Shaping a minibinder for a Dyadobacter DUF4174 protein

A surface made of loops and helical turns poses a mixed chemical problem: small polar side chains and exposed backbone lie beside hydrophobic groups, and a binder must accommodate them all. The target here, a DUF4174 domain-containing protein from Dyadobacter, presents such a site to a 64-residue minibinder with two helices. All structures and effects on binding are computed rather than measured, reflecting a model's judgment of the interface.

Target sequence: MKIIFGIMVATLIAAESPRQVLLFYTNSGLTKQKSQMAIFDAHQKDMIERDINVQRFPFSGKNLSAWKKWDIDSTASFTFILVGRDGSEKLRSSEVVSAEKLFGLIDAMPMRKNEIKRSRGNNPK

Starting binder: QQQFQSEGGQYTEQQFEQAEQQFESFNQRYEALGKDPEARRRFFRENEAEFEELERKFREMYPQ

The predicted pose of the binder on its target:
């Protein structure tokens, strides 16, 4: 009984949703969107390590429900949303977000600190 | 067992094309304003009813 319970608990913790970056942009925001994707491409290993998924939502009829769900300012040409594993919004920016800012924010989160401790198994510094 | 069945299946290809053209027309007017944030805010404020109708129509046509 206890072995089954322990396995199920560990499985649930390990199977949490990936972190999400949501990019919302109009045609006027395409330069920012491309700059942001270039940052992700240049830091692909760090994105994978932090389990970050990227979704893009150009301003279109098909995407209007997503724009409304996240309360995106349609007057802004570009909006960056970071969604934590718990589904809550952690960052909202109308400007391109640097790798240092993105990873620094994520690494300061309690859940990420615990992940780092588990994966290193030694001095985290 | 019986469920509400009025979604998606009641829209013709012509109705989808019409809605997409309506959004495209709205977006072309918006993009013609350029990057001026104040002009963009005024556009949405002055066209709020049109935009809300587009949001409602597309939500019905593309249910989540």
């Amino acid at each position: 009984m206890k072995i089954i319970f322990g396995i199920m608990v560990a499985t649930l913790i390990a199977a949490e949703s990936p972190r999400q970056v949501l990019l919302f942009y109009t045609n006027s925001g395409l330069t920012k969107q491309k700059s942001q994707m270039a940052i992700f491409d240049a830091h692909q290993k760090d994105m994978i390590e932090r389990d970050i998924n990227v979704q893009r939502f150009p301003f279109s009829g098909k995407n209007l429900s997503a724009w409304k769900k996240w309360d995106i300012d349609s007057t802004a040409s570009f909006t960056f949303i970071l969604v934590g594993r718990d589904g809550s919004e952690k960052l909202r920016s109308s400007e391109v977000v640097s790798a240092e800012k993105l990873f620094g924010l994520i690494d300061a989160m309690p859940m990420r600190k615990n992940e780092i401790k588990r994966s290193r198994g030694n001095n985290p510094k | 067992q019986q469920q509400f069945q009025s979604e998606g299946g009641q829209y013709t290809e012509q109705q989808f094309e019409q809605a997409e053209q309506q959004f495209e027309s709205f977006n072309q007017r918006y993009e013609a304003l350029g990057k001026d944030p104040e002009a963009r805010r005024r556009f949405f404020r002055e066209n709020e009813a049109e935009f809300e109708e587009l949001e409602r129509k597309f939500r019905e046509m593309y249910p989540q």

Each candidate makes one substitution in the working design, the best so far, and is compared with it.

What does F44K do? The binder's F44, in helix 2, rests against the target's loop residues S74 and T75.

Result: The substitution is expected to hurt binding. The binder can no longer be placed reliably, perhaps because a flexible, charged lysine cannot replace a flat hydrophobic ring.

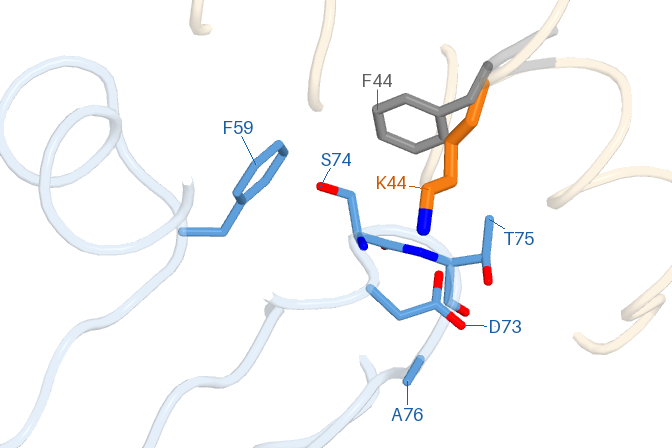
F44K is overlaid on the earlier pose, with the old side chain gray, the new one orange, and target F59, D73, S74, T75 and A76 blue. Only one of the repeated predictions is pictured each time, with dashes for its possible hydrogen bonds; only those that persist from model to model count as bonds in the text.

How does E31H fare? In binder helix 1, E31 lies against target N27 and hydrogen bonds to that residue's backbone and to target S28.

Result: Histidine is predicted to diminish binding. No dependable bound arrangement emerges, and the ring probably cannot reproduce the hydrogen bonds of glutamate's carboxylate.

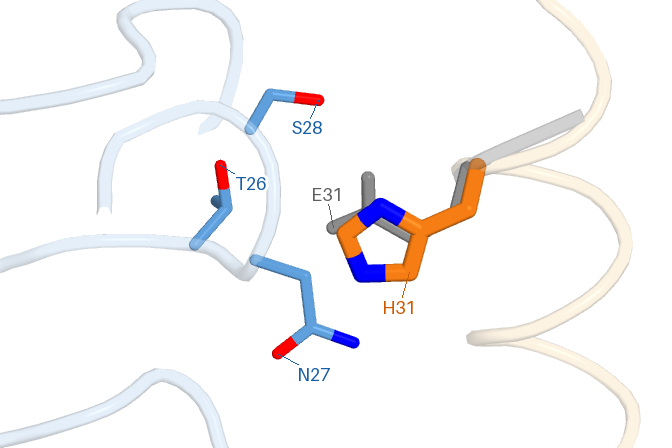
E31H is overlaid on the earlier pose beside target T26, N27 and S28.

What follows from E55D? The binder's E55, in helix 2, touches target L64 and forms a salt bridge with target K68.

Result: This change is expected to hurt, and the modelled complex becomes uncertain. Aspartate keeps the charge but is one carbon shorter, which suggests that reach matters.

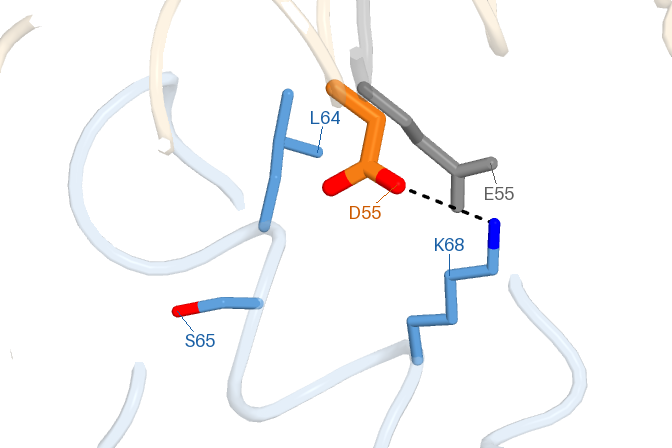
E55D is shown with target L64, S65 and K68.

What about E31N? It puts an amide in place of the binder carboxylate that hydrogen bonds to target S28 and the backbone of target N27.

Result: Binding is predicted to diminish, with no clear placement for the binder. Asparagine is both shorter and neutral, and either difference could be responsible.

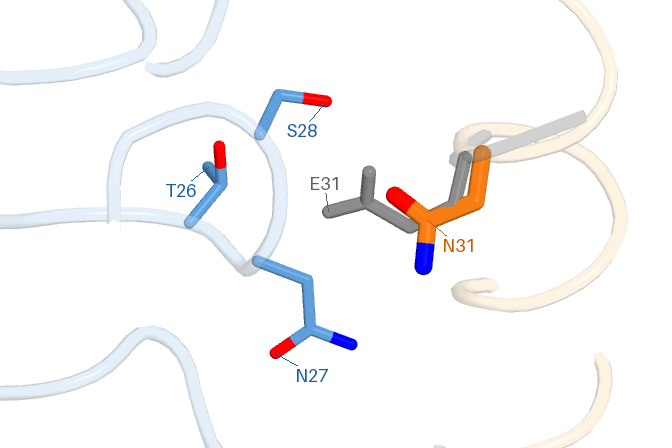
E31N is overlaid on the earlier pose near target T26, N27 and S28.

How does E55T compare? The binder glutamate being replaced reaches both L64 and K68 of the target.

Result: Threonine is expected to hurt binding, so the start remains the working design. The new contacts cannot be trusted, but threonine, like aspartate, may be too short.

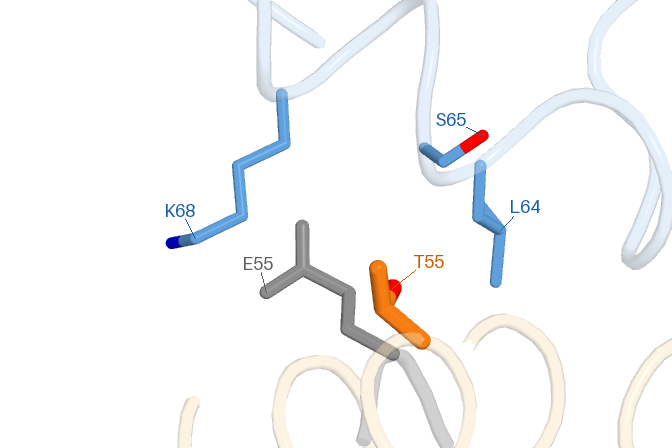
E55T is overlaid on the earlier pose beside target L64, S65 and K68.

What happens with Y30M? In binder helix 1, Y30 leans on target T26 and hydrogen bonds to the backbone of target S74.

Result: Methionine is predicted to boost binding greatly, and this candidate becomes the working design. M30 gives up the hydrogen bond but touches both T26 and F59 of the target. Binder E31 and R40 gain hydrogen bonds to target T26, and E31 also gains one to the backbone of target S28. A slimmer, flexible side chain may let these neighbours settle closer.

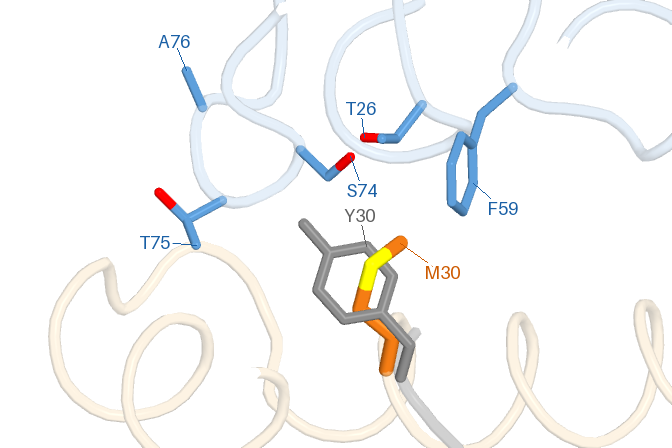
Y30M is shown with target T26, F59, S74, T75 and A76.

What is the effect of R40H? In binder helix 2, R40 hydrogen bonds to target T26 and S28 and lies against target T75.

Result: It is expected to hurt badly. H40 only grazes target S28 and T75, and binder E31 loses its newly gained hydrogen bonds, although binder F44 now meets target F59. Histidine probably lacks the reach to sustain this polar network.

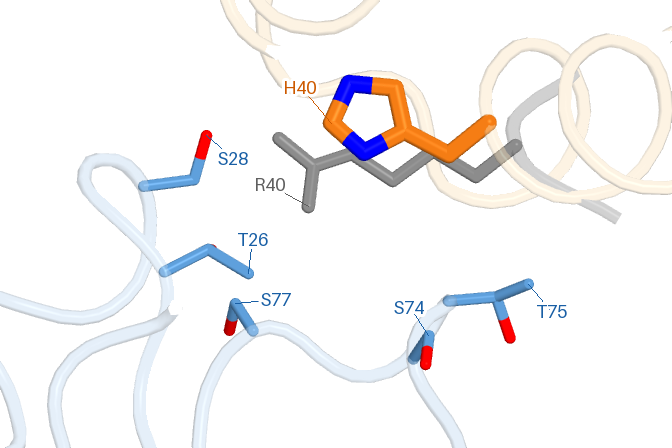
R40H is shown with target T26, S28, S74, T75 and S77.

How does F58A fare? The binder's F58, late in helix 2, covers target G61 and L64.

Result: Binding is predicted to diminish sharply, and no reliable complex is found. Glycine has no side chain, so it leaves a surface that a ring can cover but a methyl group probably cannot.

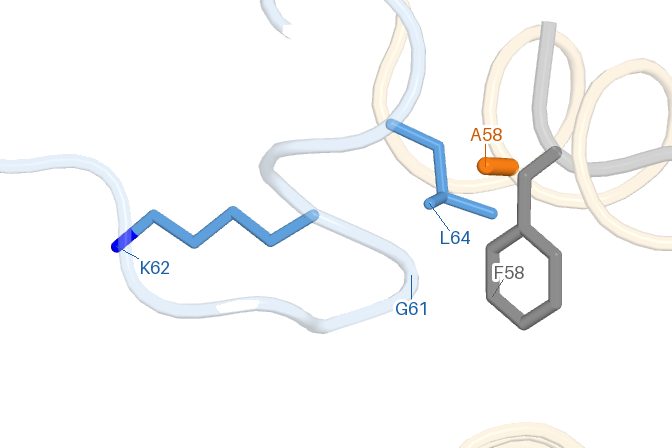
F58A is shown with target G61, K62 and L64.

What does F51Y do? In binder helix 2, F51 sits against the target's hydrophobic F59 and L64.

Result: The added hydroxyl is expected to hurt considerably. Y51 keeps both contacts, but binder F58 loses touch with target L64. The hydroxyl may be costly to bury or may shift the helix, though the contacts alone hardly explain so large an effect.

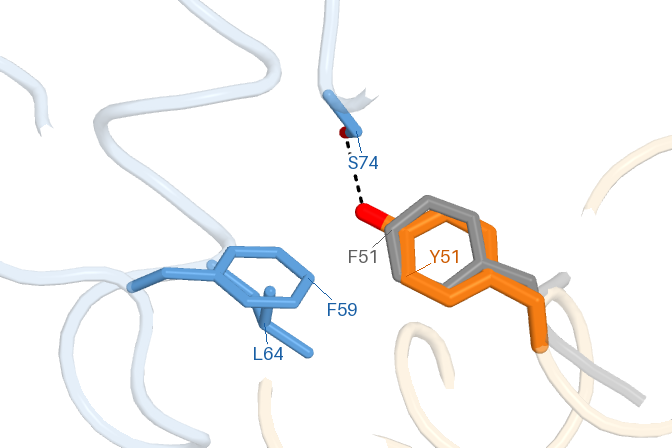
F51Y is shown with target F59, L64 and S74.

What comes of F23V? From binder helix 1, F23 spans target F59, S60, G61 and L64.

Result: Valine is predicted to diminish binding severely. The binder's position becomes uncertain, plausibly because a short, branched side chain cannot cover this broad patch.

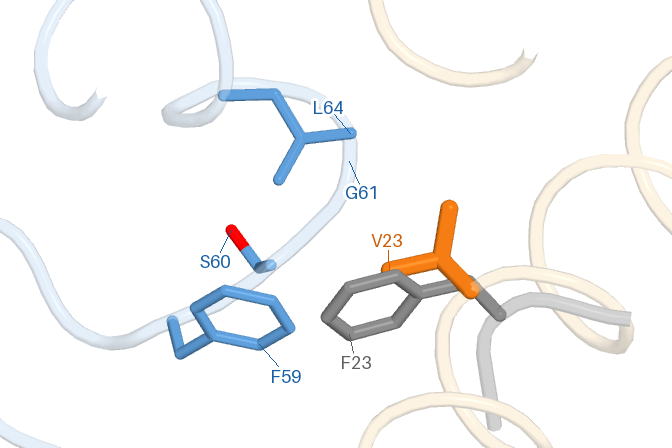
F23V is shown with target F59, S60, G61 and L64.

How does E31D compare? Binder E31 now touches target N27 and hydrogen bonds to target T26 and S28 and to the target backbone at N27 and S28.

Result: The shorter acid is expected to hurt a great deal. D31 touches and hydrogen bonds to target N27 alone. Together with the histidine and asparagine candidates, this suggests that the site needs a carboxylate held at glutamate's length.

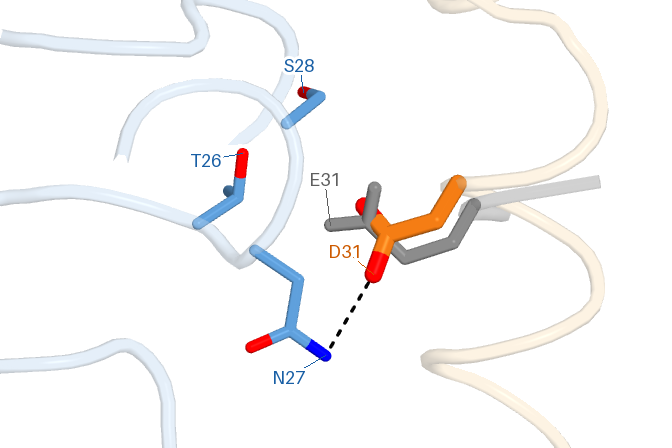
E31D is shown with target T26, N27 and S28.

What about F44Y? It adds a hydroxyl to the binder ring that rests on target S74 and T75.

Result: Binding is predicted to diminish steeply, leaving no trustworthy bound arrangement. An aromatic ring alone seems insufficient, and there may be no suitable room for a polar tip.

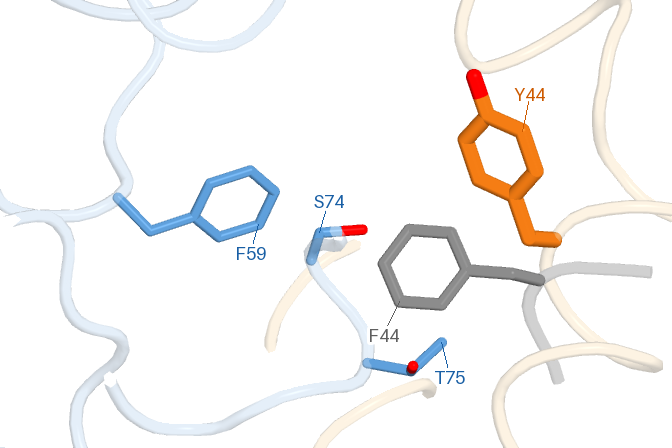
F44Y is shown with target F59, S74 and T75.

What follows from R40F? The binder's arginine supplies hydrogen bonds to target T26 and S28 as well as contact with target T75.

Result: Phenylalanine is expected to hurt greatly, and the binder cannot be positioned with confidence. Like histidine, it presumably cannot stand in for a long hydrogen bond donor.

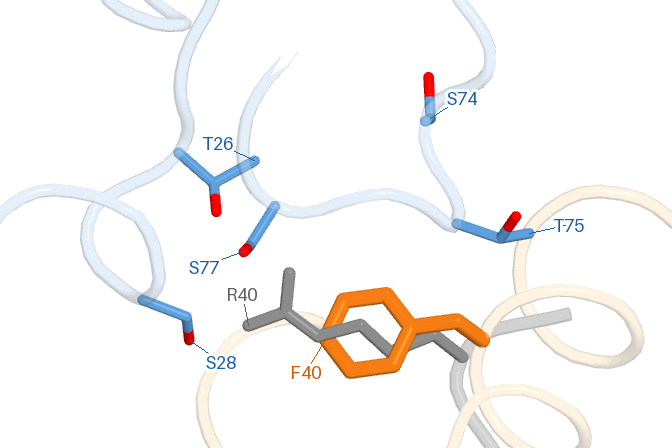
R40F is shown with target T26, S28, S74, T75 and S77.

How does F44L fare? The binder ring against target S74 and T75 gives way to an aliphatic side chain.

Result: Leucine is predicted to diminish binding strongly. It only brushes those residues, while binder M30 and R40 lose their links to target T26 and binder E31 loses its hydrogen bond to the backbone of target N27. Phenylalanine's shape may help seat the surrounding interface.

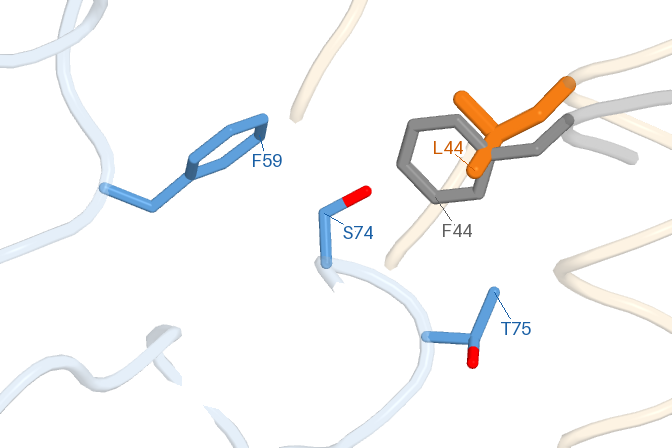
F44L is shown with target F59, S74 and T75.

What does R59A do? The binder's R59, in helix 2, makes only glancing contact with target K68.

Result: Alanine is expected to help, and it joins Y30M in the working design. A59 has no lasting contact with the target, so contacts do not explain the gain. Removing a positive charge near target K68 may ease repulsion, and alanine suits a helix.

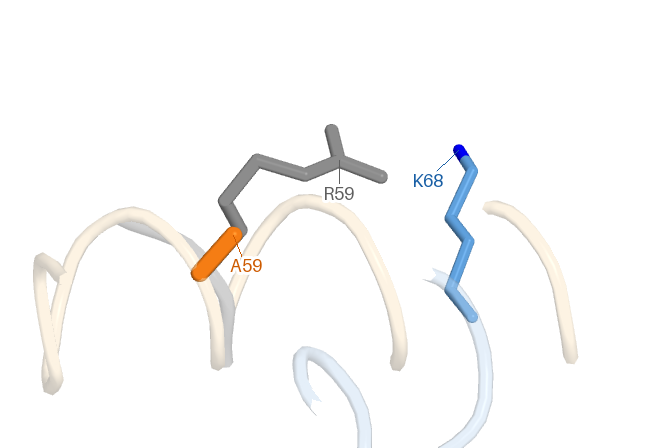
R59A is shown with target K68.

What happens with F58D? This puts an acid where the binder's ring covers target G61 and L64.

Result: The substitution is predicted to diminish binding drastically, with no dependable placement. As with alanine, the lost covering surface is a likely cause, and a charge beside leucine may add to the cost.

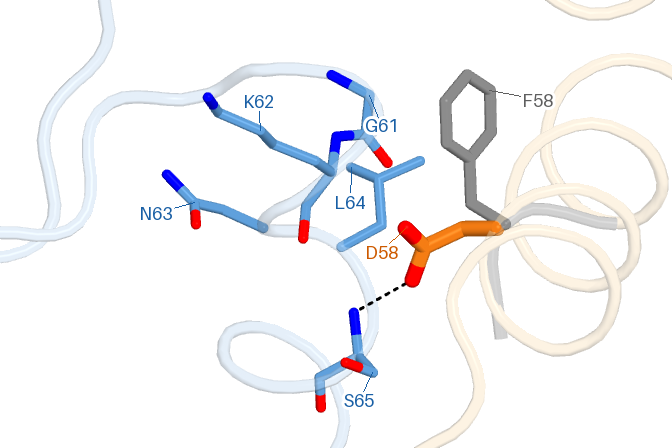
F58D is shown with target G61, K62, N63, L64 and S65.

What is the effect of F44G? It removes the binder side chain that lies on target S74 and T75.

Result: Glycine is expected to hurt. G44 scarcely reaches target T75, binder M30 leaves target T26, and binder E31 loses its hydrogen bond to the backbone of target N27. In exchange, E31 rests on target S28 and binder R40 hydrogen bonds to the backbone of target T75, which may partly offset the missing ring.

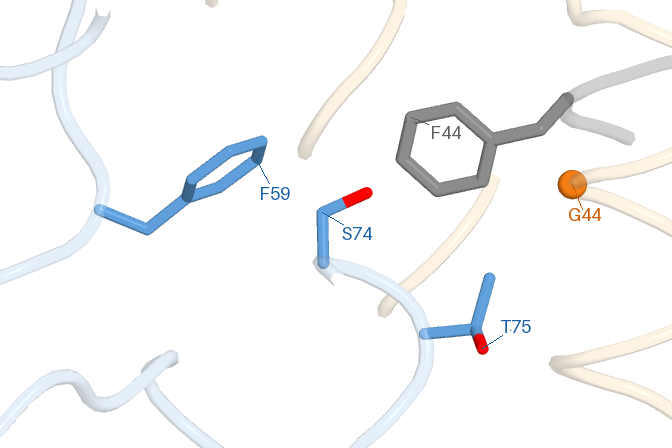
F44G is shown with target F59, S74 and T75.

The best design overall carries Y30M and R59A. Its interface is modelled with confidence, and it is predicted to bind far better than the start.

Final binder: QQQFQSEGGQYTEQQFEQAEQQFESFNQRMEALGKDPEARRRFFRENEAEFEELERKFAEMYPQ

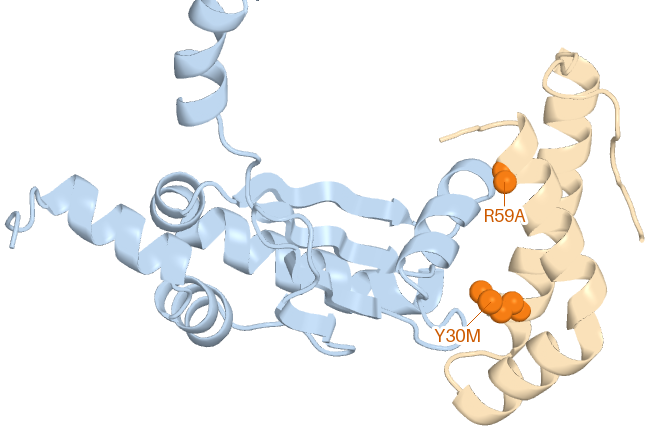
The final complex shows the target in pale blue and the binder in pale orange, with the side chains from Y30M and R59A as orange spheres.

For this target, the predictions favor phenylalanines at binder positions 23, 51 and 58, covering the patch around target F59, G61 and L64. They also favor phenylalanine at binder position 44, against target S74 and T75. At the polar stretch from target T26 to S28, they prefer the long hydrogen bonding side chains of binder E31 and R40, with flexible, hydrophobic M30 alongside.

Near target K68, the predictions favor alanine over arginine at binder position 59 and glutamate at binder position 55, although in the final model E55 touches target L64 without the salt bridge. They argue against shortening the interface glutamates, exchanging binder R40 for a ring, and making the contacting phenylalanines smaller or more polar.